Substitutions in a nanobody designed against a cellulose binding domain-containing protein

The target is a cellulose binding domain-containing protein from Streptosporangiaceae.

Target sequence: APSTQYQFYVIARDAAGNSSPPSGAVTFTTTSGGTGGGCSAAYKVTNSWQGNFQGEVTVQNTGTKATAGWTVKWTFPNGQKITTMWNGTYTQSGGDVTVKNAGYNGTLQPGASALLGFQATWTGTNGLPTGVTCTAS

Starting nanobody, numbered sequentially: QVQLVESGGGLVQAGDSLRLSCAASGRTDGVQFMGWFRQAPGKERERVASIFLGNDKTDYADSVKGRFTISRDNAKRTLYLQMNTLKPEDTAVYYCAAFGPGGGNYWGQGTQVTVSS

This is the structural model for those sequences.
């Protein structure tokens, strides 16, 4: 099916009823079509604690030709702010995040993946991002 | 400001153990999270292990689970990485990192670990 978005998560609550983002949760967008040049991105919270969390995004070439680079975008829903990133170069305006490949991981053969990671802050709720998209060049 | 200095790297043979140390100095009272990262030439930087300083919750990359242990000595302001059963693919520059409030991120200069077969 063309462009299908899936989200899977488990929500944990502490004894006071506070919630945190589920460990291992992913949100992703697949790019359909039999032509090359597409990519997908899977966003995951890998560790979470009070006021901070660690996330990872796996970028995979879903096309038939090697990429020259990739760009991932998403929107944070709850005022989360990235504080550091590795394996990617980010900008953030409000909730809107753009990440471009690092100098060493933009070329992905078909089926190959890159993995970027980051630390970010949150207050109140650490909801999963919306609009996770990937564009290969 | 936080300064991080790694030590304990070196050349070892496959199967050996090695313990890395990271001495932290400066204003460390705001650091919430510390970890070890590694990068080999031409490869992505990899998160190896991390520890949240509020409750000592740890996390490890799958490639090192069961072989590496992160720990700390708060009195000495030192983070450790015990690396057992080393493999040639563990060869990399290892970096200590610390993350604090307000978006500060601090990295050490790195220490080389080379594992020969």
């Amino acid at each position: 099916a063309p462009s299908t978005q899936y989200q899977f998560y488990v929500i944990a609550r502490d004894a006071a009823g506070n919630s945190s983002p589920p460990s291992g949760a992913v949100t992703f967008t697949t790019t359909s079509g039999g032509t090359g040049g597409g990519c997908s991105a899977a966003y995951k919270v890998t560790n979470s604690w009070q006021g901070n969390f660690q996330g990872e995004v796996t970028v995979q070439n879903t096309g038939t030709k090697a990429t020259a680079g990739w760009t991932v975008k998403w929107t944070f829903p709850n005022g989360q702010k990235i504080t550091t990133m590795w394996n990617g170069t980010y900008t953030q305006s409000g909730g809107d995040v753009t990440v471009k490949n690092a100098g060493y991981n933009g070329t992905l053969q078909p089926g190959a993946s890159a993995l970027l990671g980051f630390q970010a802050t949150w207050t109140g709720t650490n909801g999963l991002p919306t609009g996770v998209t990937c564009t290969a060049s | 400001q936080v300064q991080l200095v790694e030590s304990g790297g070196g050349l070892v043979q496959a199967g050996d153990s090695l313990r890395l140390s990271c001495a932290a100095s400066g204003r460390t009272d705001g650091v919430q999270f510390m970890g070890w990262f590694r990068q080999a030439p031409g490869k992505e930087r990899e998160r190896v292990a991390s520890i949240f300083l509020g409750n000592d919750k740890t996390d490890y990359a799958d490639s090192v689970k069961g072989r590496f242990t992160i720990s700390r000595d708060n009195a000495k302001r030192t983070l450790y990485l015990q690396m057992n059963t080393l493999k040639p693919e563990d060869t990399a520059v290892y970096y200590c990192a610390a993350f604090g409030p307000g978006g500060g991120n601090y990295w050490g200069q790195g220490t080389q670990v080379t594992v020969s077969s």

All structures and effects on binding described here are a model's predictions, not measurements.

The first variant, Lys57→Tyr in the binder's CDR2, is predicted to bind more weakly than the starting design. Lys57 donates a hydrogen bond to target Asn47, which a rigid aromatic ring may be poorly shaped to reach. The variant has no reliable pose, so this explanation is tentative.

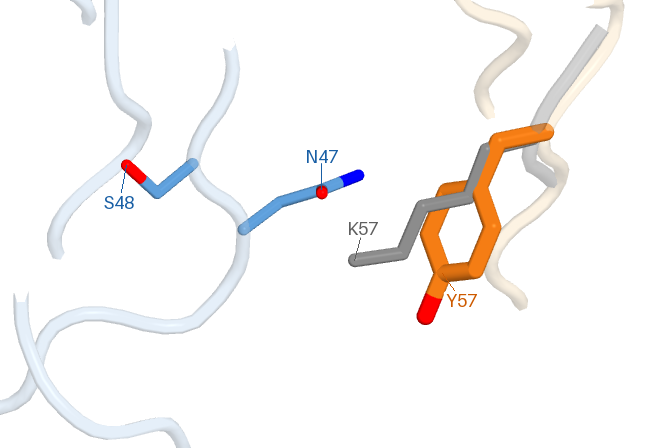
Lys57→Tyr overlaid on the earlier pose near target Asn47 and Ser48, with the old side chain gray, the new one orange and target residues blue. In every panel, a dashed line is a polar contact in that particular model; the text goes by what most predictions agree on, which may be fewer bonds.

Phe99→Met, in CDR3, also weakens predicted binding. The phenylalanine rests against target Thr84 and Gln119, whereas the methionine variant cannot be placed with confidence. A flexible chain probably substitutes poorly for a broad, flat ring.

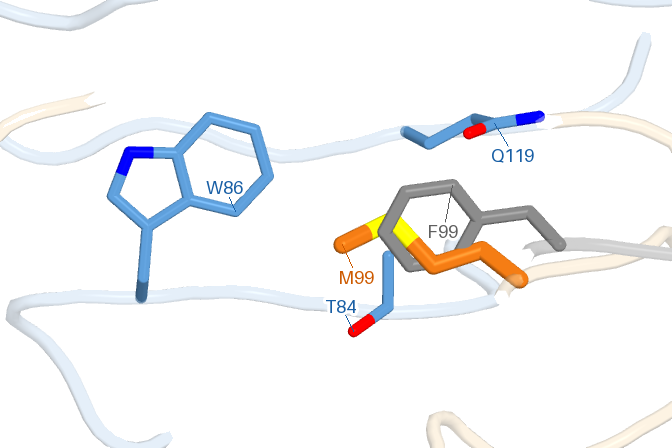
Phe99→Met beside target Thr84, Trp86 and Gln119.

With Gly103→Glu in CDR3, the nanobody is predicted to bind much more tightly. Glycine only grazes target Thr83, while glutamate lies against it and forms a salt bridge with target Lys81, a plausible source of the gain. The pose also shifts. Binder Gln32 trades its hydrogen bond to target Asn52 for packing and hydrogen bonding with Trp49, binder Phe33 meets target Asn47, and binder Arg47 leaves target Trp86. This becomes the best design so far.

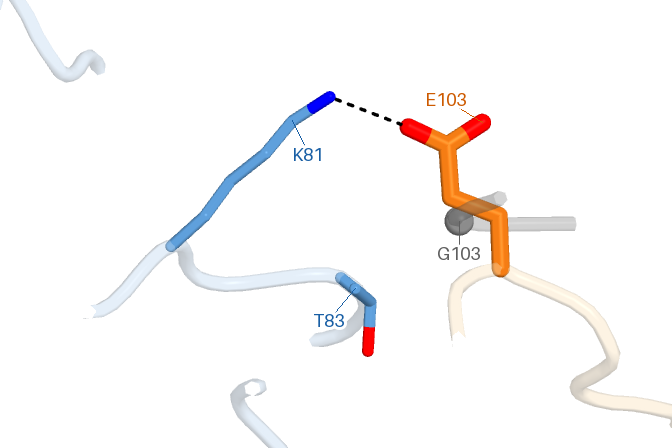
Gly103→Glu with target Lys81 and Thr83.

The next variant combines Gly30→Ser in CDR1, Asp59→Asn in CDR2, and Gly102→Glu and Asn105→Ala in CDR3, and is predicted to bind more tightly still. Position 30 makes no lasting contact before or after, but Asn59 gains a hydrogen bond to target Asn47. Glu102 merely brushes target Thr83, and the backbone hydrogen bond to target Asn52 passes from binder Gly102 to Pro101. Ala105 still packs against target Thr84 but lacks the asparagine's bond to Thr83, and binder Arg47 loses its salt bridge to target Glu56. Credit cannot be divided among the substitutions, and all four are carried forward.

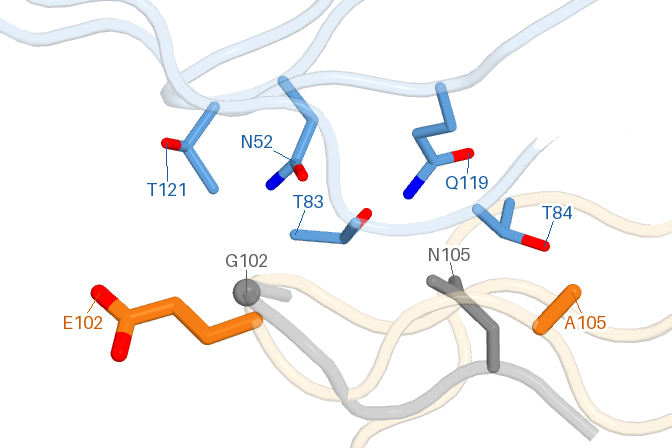
Asn105→Ala and Gly102→Glu near target Asn52, Thr83, Thr84, Gln119 and Thr121.

Predicted binding is much weaker when Lys57→Gln, Phe99→Leu and Pro101→His are made together. Position 57 now has no persistent contact with either side chain. Leu99 retains target Gln119 but loses the phenylalanine's contact with Trp86. His101, in CDR3, only skims target Gly51, Asn52 and Thr121, without the backbone bond to Asn52, and binder Arg47 loses a hydrogen bond to target Gln54. Any of these losses could contribute.

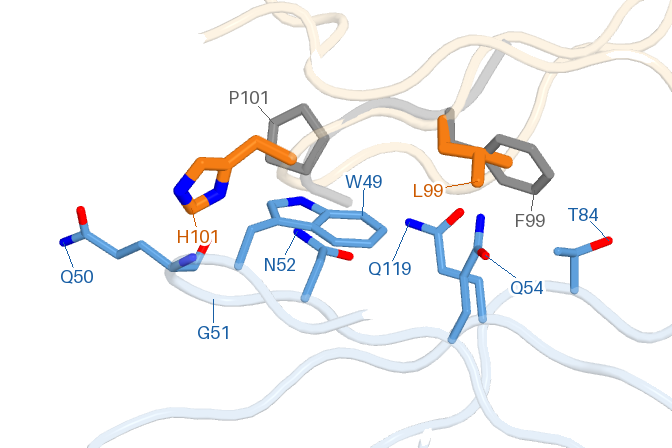
Phe99→Leu and Pro101→His near target Trp49, Asn52, Thr84 and Gln119.

Phe33→Asn, in CDR1, is predicted to bind more weakly than the best design so far. Phenylalanine spans target Asn47, Trp49 and Gln54, but asparagine reaches only Trp49. The pose moves, and binder Arg47 again loses its bond to Gln54. A small polar group seems a poor partner for the tryptophan ring.

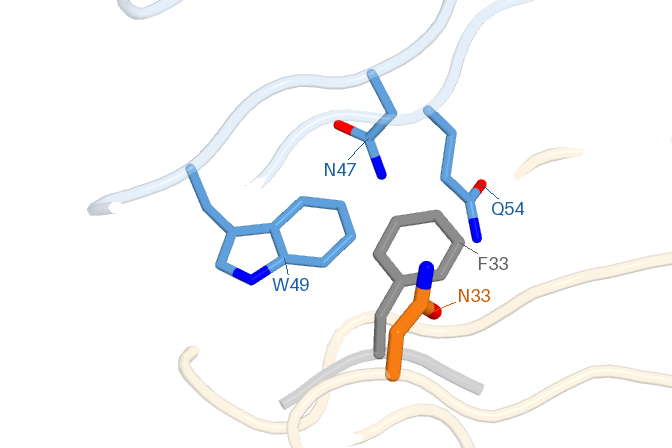
Phe33→Asn with target Asn47, Trp49 and Gln54.

At the same position, Phe33→Ile likewise lowers predicted affinity. Isoleucine also contacts only target Trp49, while the hydrogen bond to target Asn52 moves from binder Pro101 to Gln32. Hydrophobicity alone appears insufficient, and shape or reach may matter as well.

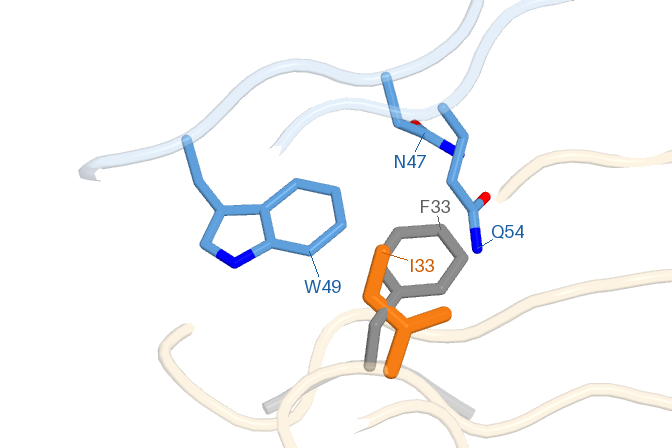
Phe33→Ile with target Asn47, Trp49 and Gln54.

A variant carrying Phe33→Ser, Ser50→Leu, Asn59→Ser and Ala105→Asp is expected to bind much more weakly. It removes the ring beside target Trp49 and the amide bonded to target Asn47, adds bulk where CDR2 Ser50 lightly touches Asn47, and places a charge where alanine meets target Thr84. No dependable pose emerges, so the individual effects are unknown.

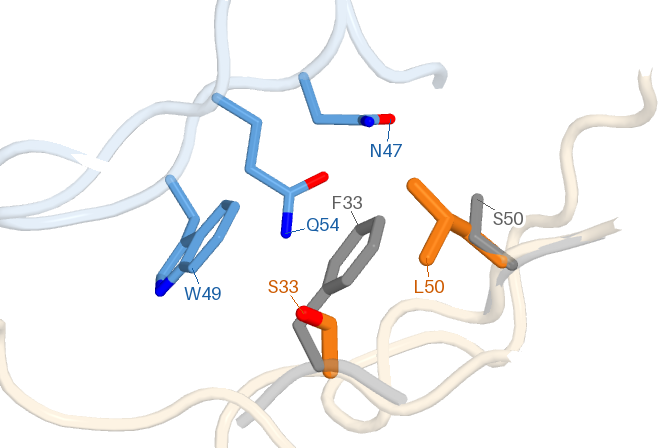
Phe33→Ser and Ser50→Leu overlaid on the earlier pose near target Asn47, Trp49 and Gln54.

Phe99→Glu alone makes predicted binding far weaker. The ring lies against target Trp86 and Gln119, and with glutamate the pose becomes uncertain. Burying a carboxylate on this uncharged patch is probably costly.

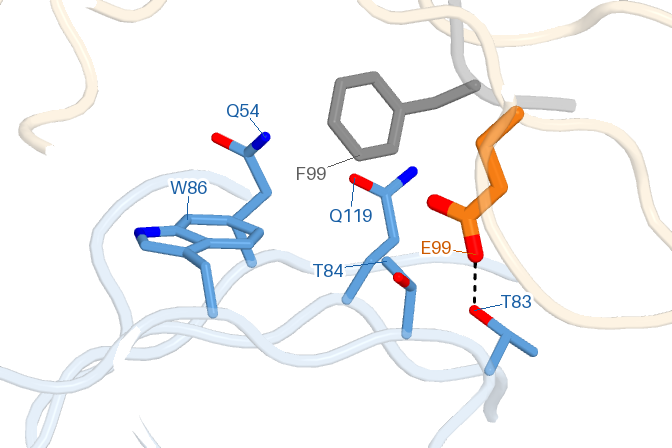
Phe99→Glu among target Gln54, Thr83, Thr84, Trp86 and Gln119.

Together, Phe33→Ser, Lys57→Asn and Phe99→Thr are also predicted to bind much more weakly. Ser33 retains only target Trp49, and position 57 remains out of steady contact. Thr99 packs and hydrogen bonds with target Gln119 but gives up Trp86. As the pose shifts, binder Arg47, Gly100 and Pro101 lose their hydrogen bonds to target Gln54, Gln119 and Asn52, respectively. The new polar contact apparently cannot compensate for the missing rings and bonds.

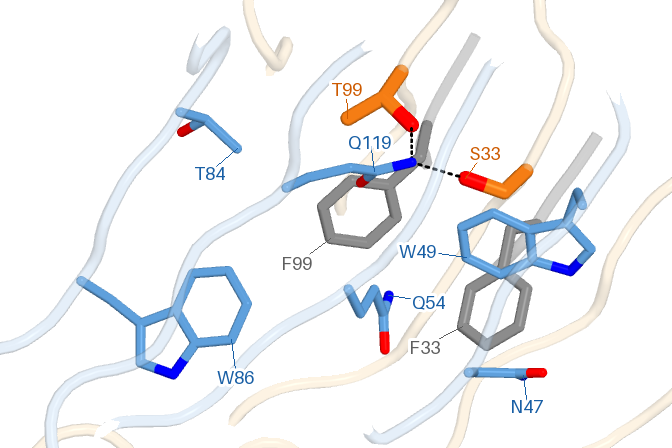
Phe99→Thr and Phe33→Ser near target Trp49, Gln54, Trp86 and Gln119.

Combining Phe52→Asp and Lys57→Ser in CDR2 with Gly100→Gln and Glu102→Arg in CDR3 gives far weaker predicted binding. Binder Phe52 packs against target Trp49, whereas Asp52 and Ser57 find no stable partner. Gln100 preserves the backbone bond to target Gln119, and position 102 exchanges a glancing contact with target Thr83 for one with Asn52. Binder Arg47 switches from target Gln54 to a salt bridge with Glu56. Lost aromatic packing is a likely cause, although it is not tested alone.

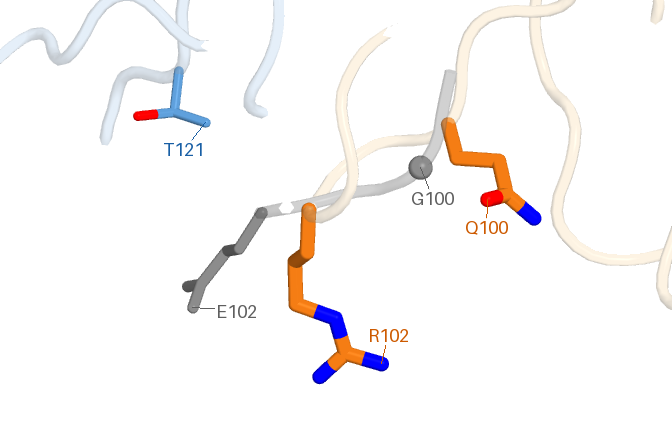
Gly100→Gln and Glu102→Arg near target Thr121.

Gly104→Asp, in CDR3, is predicted to bind more tightly. Glycine scarcely contacts target Thr83 and Thr84, whereas aspartate hydrogen bonds to Thr84. A short carboxylate suits a threonine's hydroxyl, and the gain seems to outweigh the loss of binder Pro101's backbone bond to target Asn52. The substitution is retained.

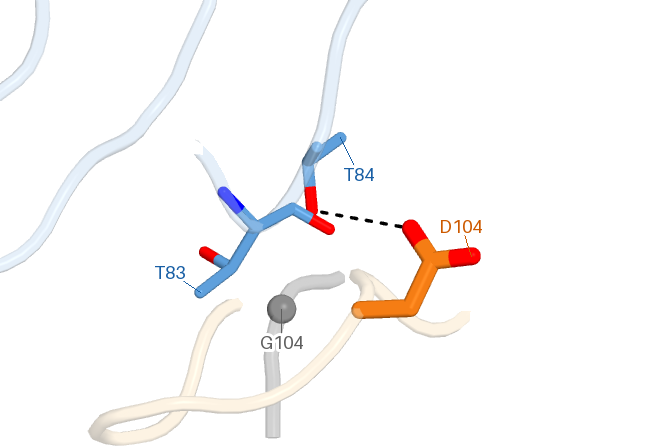
Gly104→Asp with target Thr83 and Thr84.

The variant with Phe33→Leu, Phe52→Tyr and Phe99→Trp is predicted to bind more tightly than the best design so far. Trp99 keeps the packing against target Thr84 and Gln119 and, though it leaves Trp86, adds a hydrogen bond to Thr84, presumably through its indole nitrogen. Tyr52 stays against target Trp49, as does Leu33, which relinquishes Asn47 and Gln54.

Elsewhere, binder Arg45 settles against target Trp86, and binder Ser50 and Asn59 hydrogen bond to target Asn47 and the Thr46 backbone, respectively. Binder Gln32 leaves Trp49, and Gly100 loses its bond to Gln119. All three substitutions are kept, but none is isolated. Since isoleucine shows a similarly reduced footprint, Leu33 may be tolerated rather than helpful.

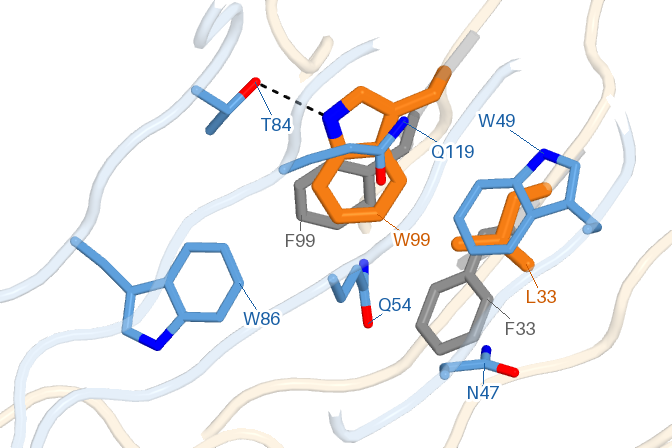
Phe99→Trp and Phe33→Leu near target Trp49, Thr84, Trp86 and Gln119.

Restoring the original residue with Asn59→Asp weakens predicted binding. Asparagine bonds to the backbone of target Thr46 and lies against Asn47, while aspartate hardly touches either. The amide can donate a hydrogen bond and the carboxylate cannot, which suggests that Asn59 contributed to the earlier combined gain.

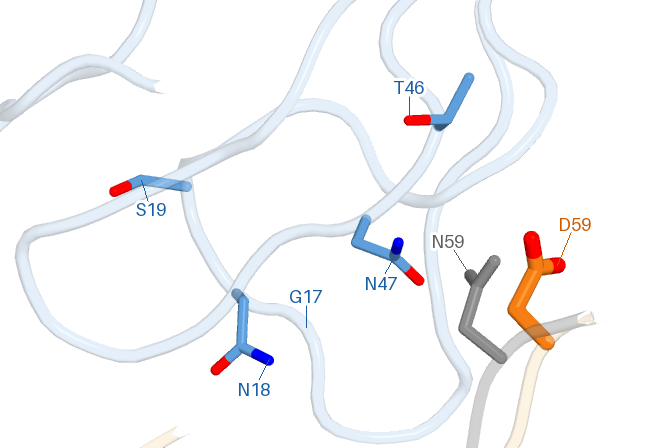
Asn59→Asp near target Thr46 and Asn47, with Gly17, Asn18 and Ser19 also drawn.

With Ala105→Gln, the nanobody is expected to bind much more weakly. Ala105 now sits close enough to target Thr84 to form a backbone hydrogen bond, and the longer glutamine may crowd this approach. The variant lacks a reliable pose in which to check this.

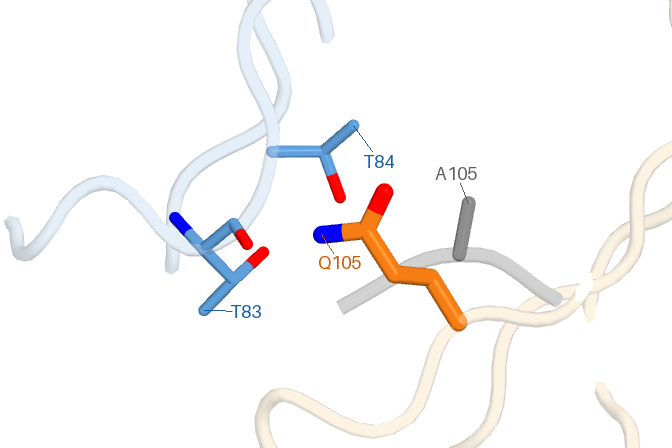
Ala105→Gln overlaid on the earlier pose near target Thr83 and Thr84.

The best design overall therefore carries Gly30→Ser, Phe33→Leu, Phe52→Tyr, Asp59→Asn, Phe99→Trp, Gly102→Glu, Gly103→Glu, Gly104→Asp and Asn105→Ala. Its interface is confidently modelled, and it is predicted to bind much more tightly than the starting design.

Final sequence: QVQLVESGGGLVQAGDSLRLSCAASGRTDSVQLMGWFRQAPGKERERVASIYLGNDKTNYADSVKGRFTISRDNAKRTLYLQMNTLKPEDTAVYYCAAWGPEEDAYWGQGTQVTVSS

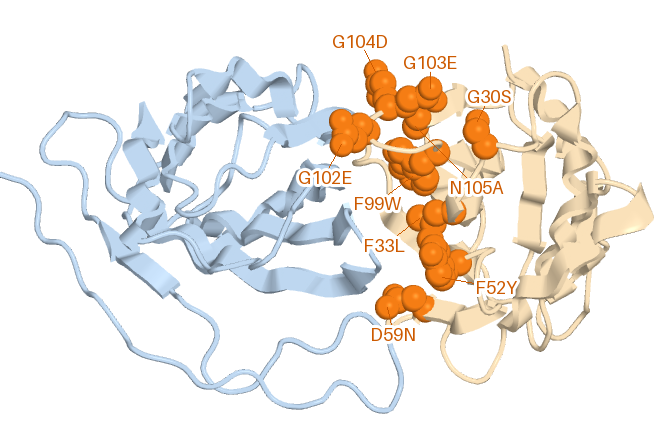
The final complex, with the target pale blue, the binder pale orange and side chains that differ from the start shown as orange spheres.

The predictions favor a binder that covers the target's strands around Trp49 and Thr84 with broad side chains and adds hydrogen bonds nearby. Binder position 99 prefers a large aromatic residue against target Thr84 and Gln119. Target Trp49 is best met by an aromatic at binder position 52 and phenylalanine at 33, or leucine alongside Tyr52 and Trp99. A donor such as binder Asn59 suits target Thr46 and Asn47.

Along target Thr83 and Thr84, the favored binder residues are Glu103, Asp104 and a small side chain at 105. In the final model Glu103 bonds to Thr83 through its backbone, and the Lys81 salt bridge is no longer seen. The unchanged framework, whose contribution is untested, completes the interface: Phe37 and Arg45 lie against target Trp86, Glu44 engages target Asn87, Tyr104, Asn105, Ala114 and Leu115, and Arg47 pairs with target Glu56. The predictions disfavor methionine or glutamate at binder position 99, small polar residues or isoleucine at 33, tyrosine at 57, aspartate at 59 and glutamine at 105.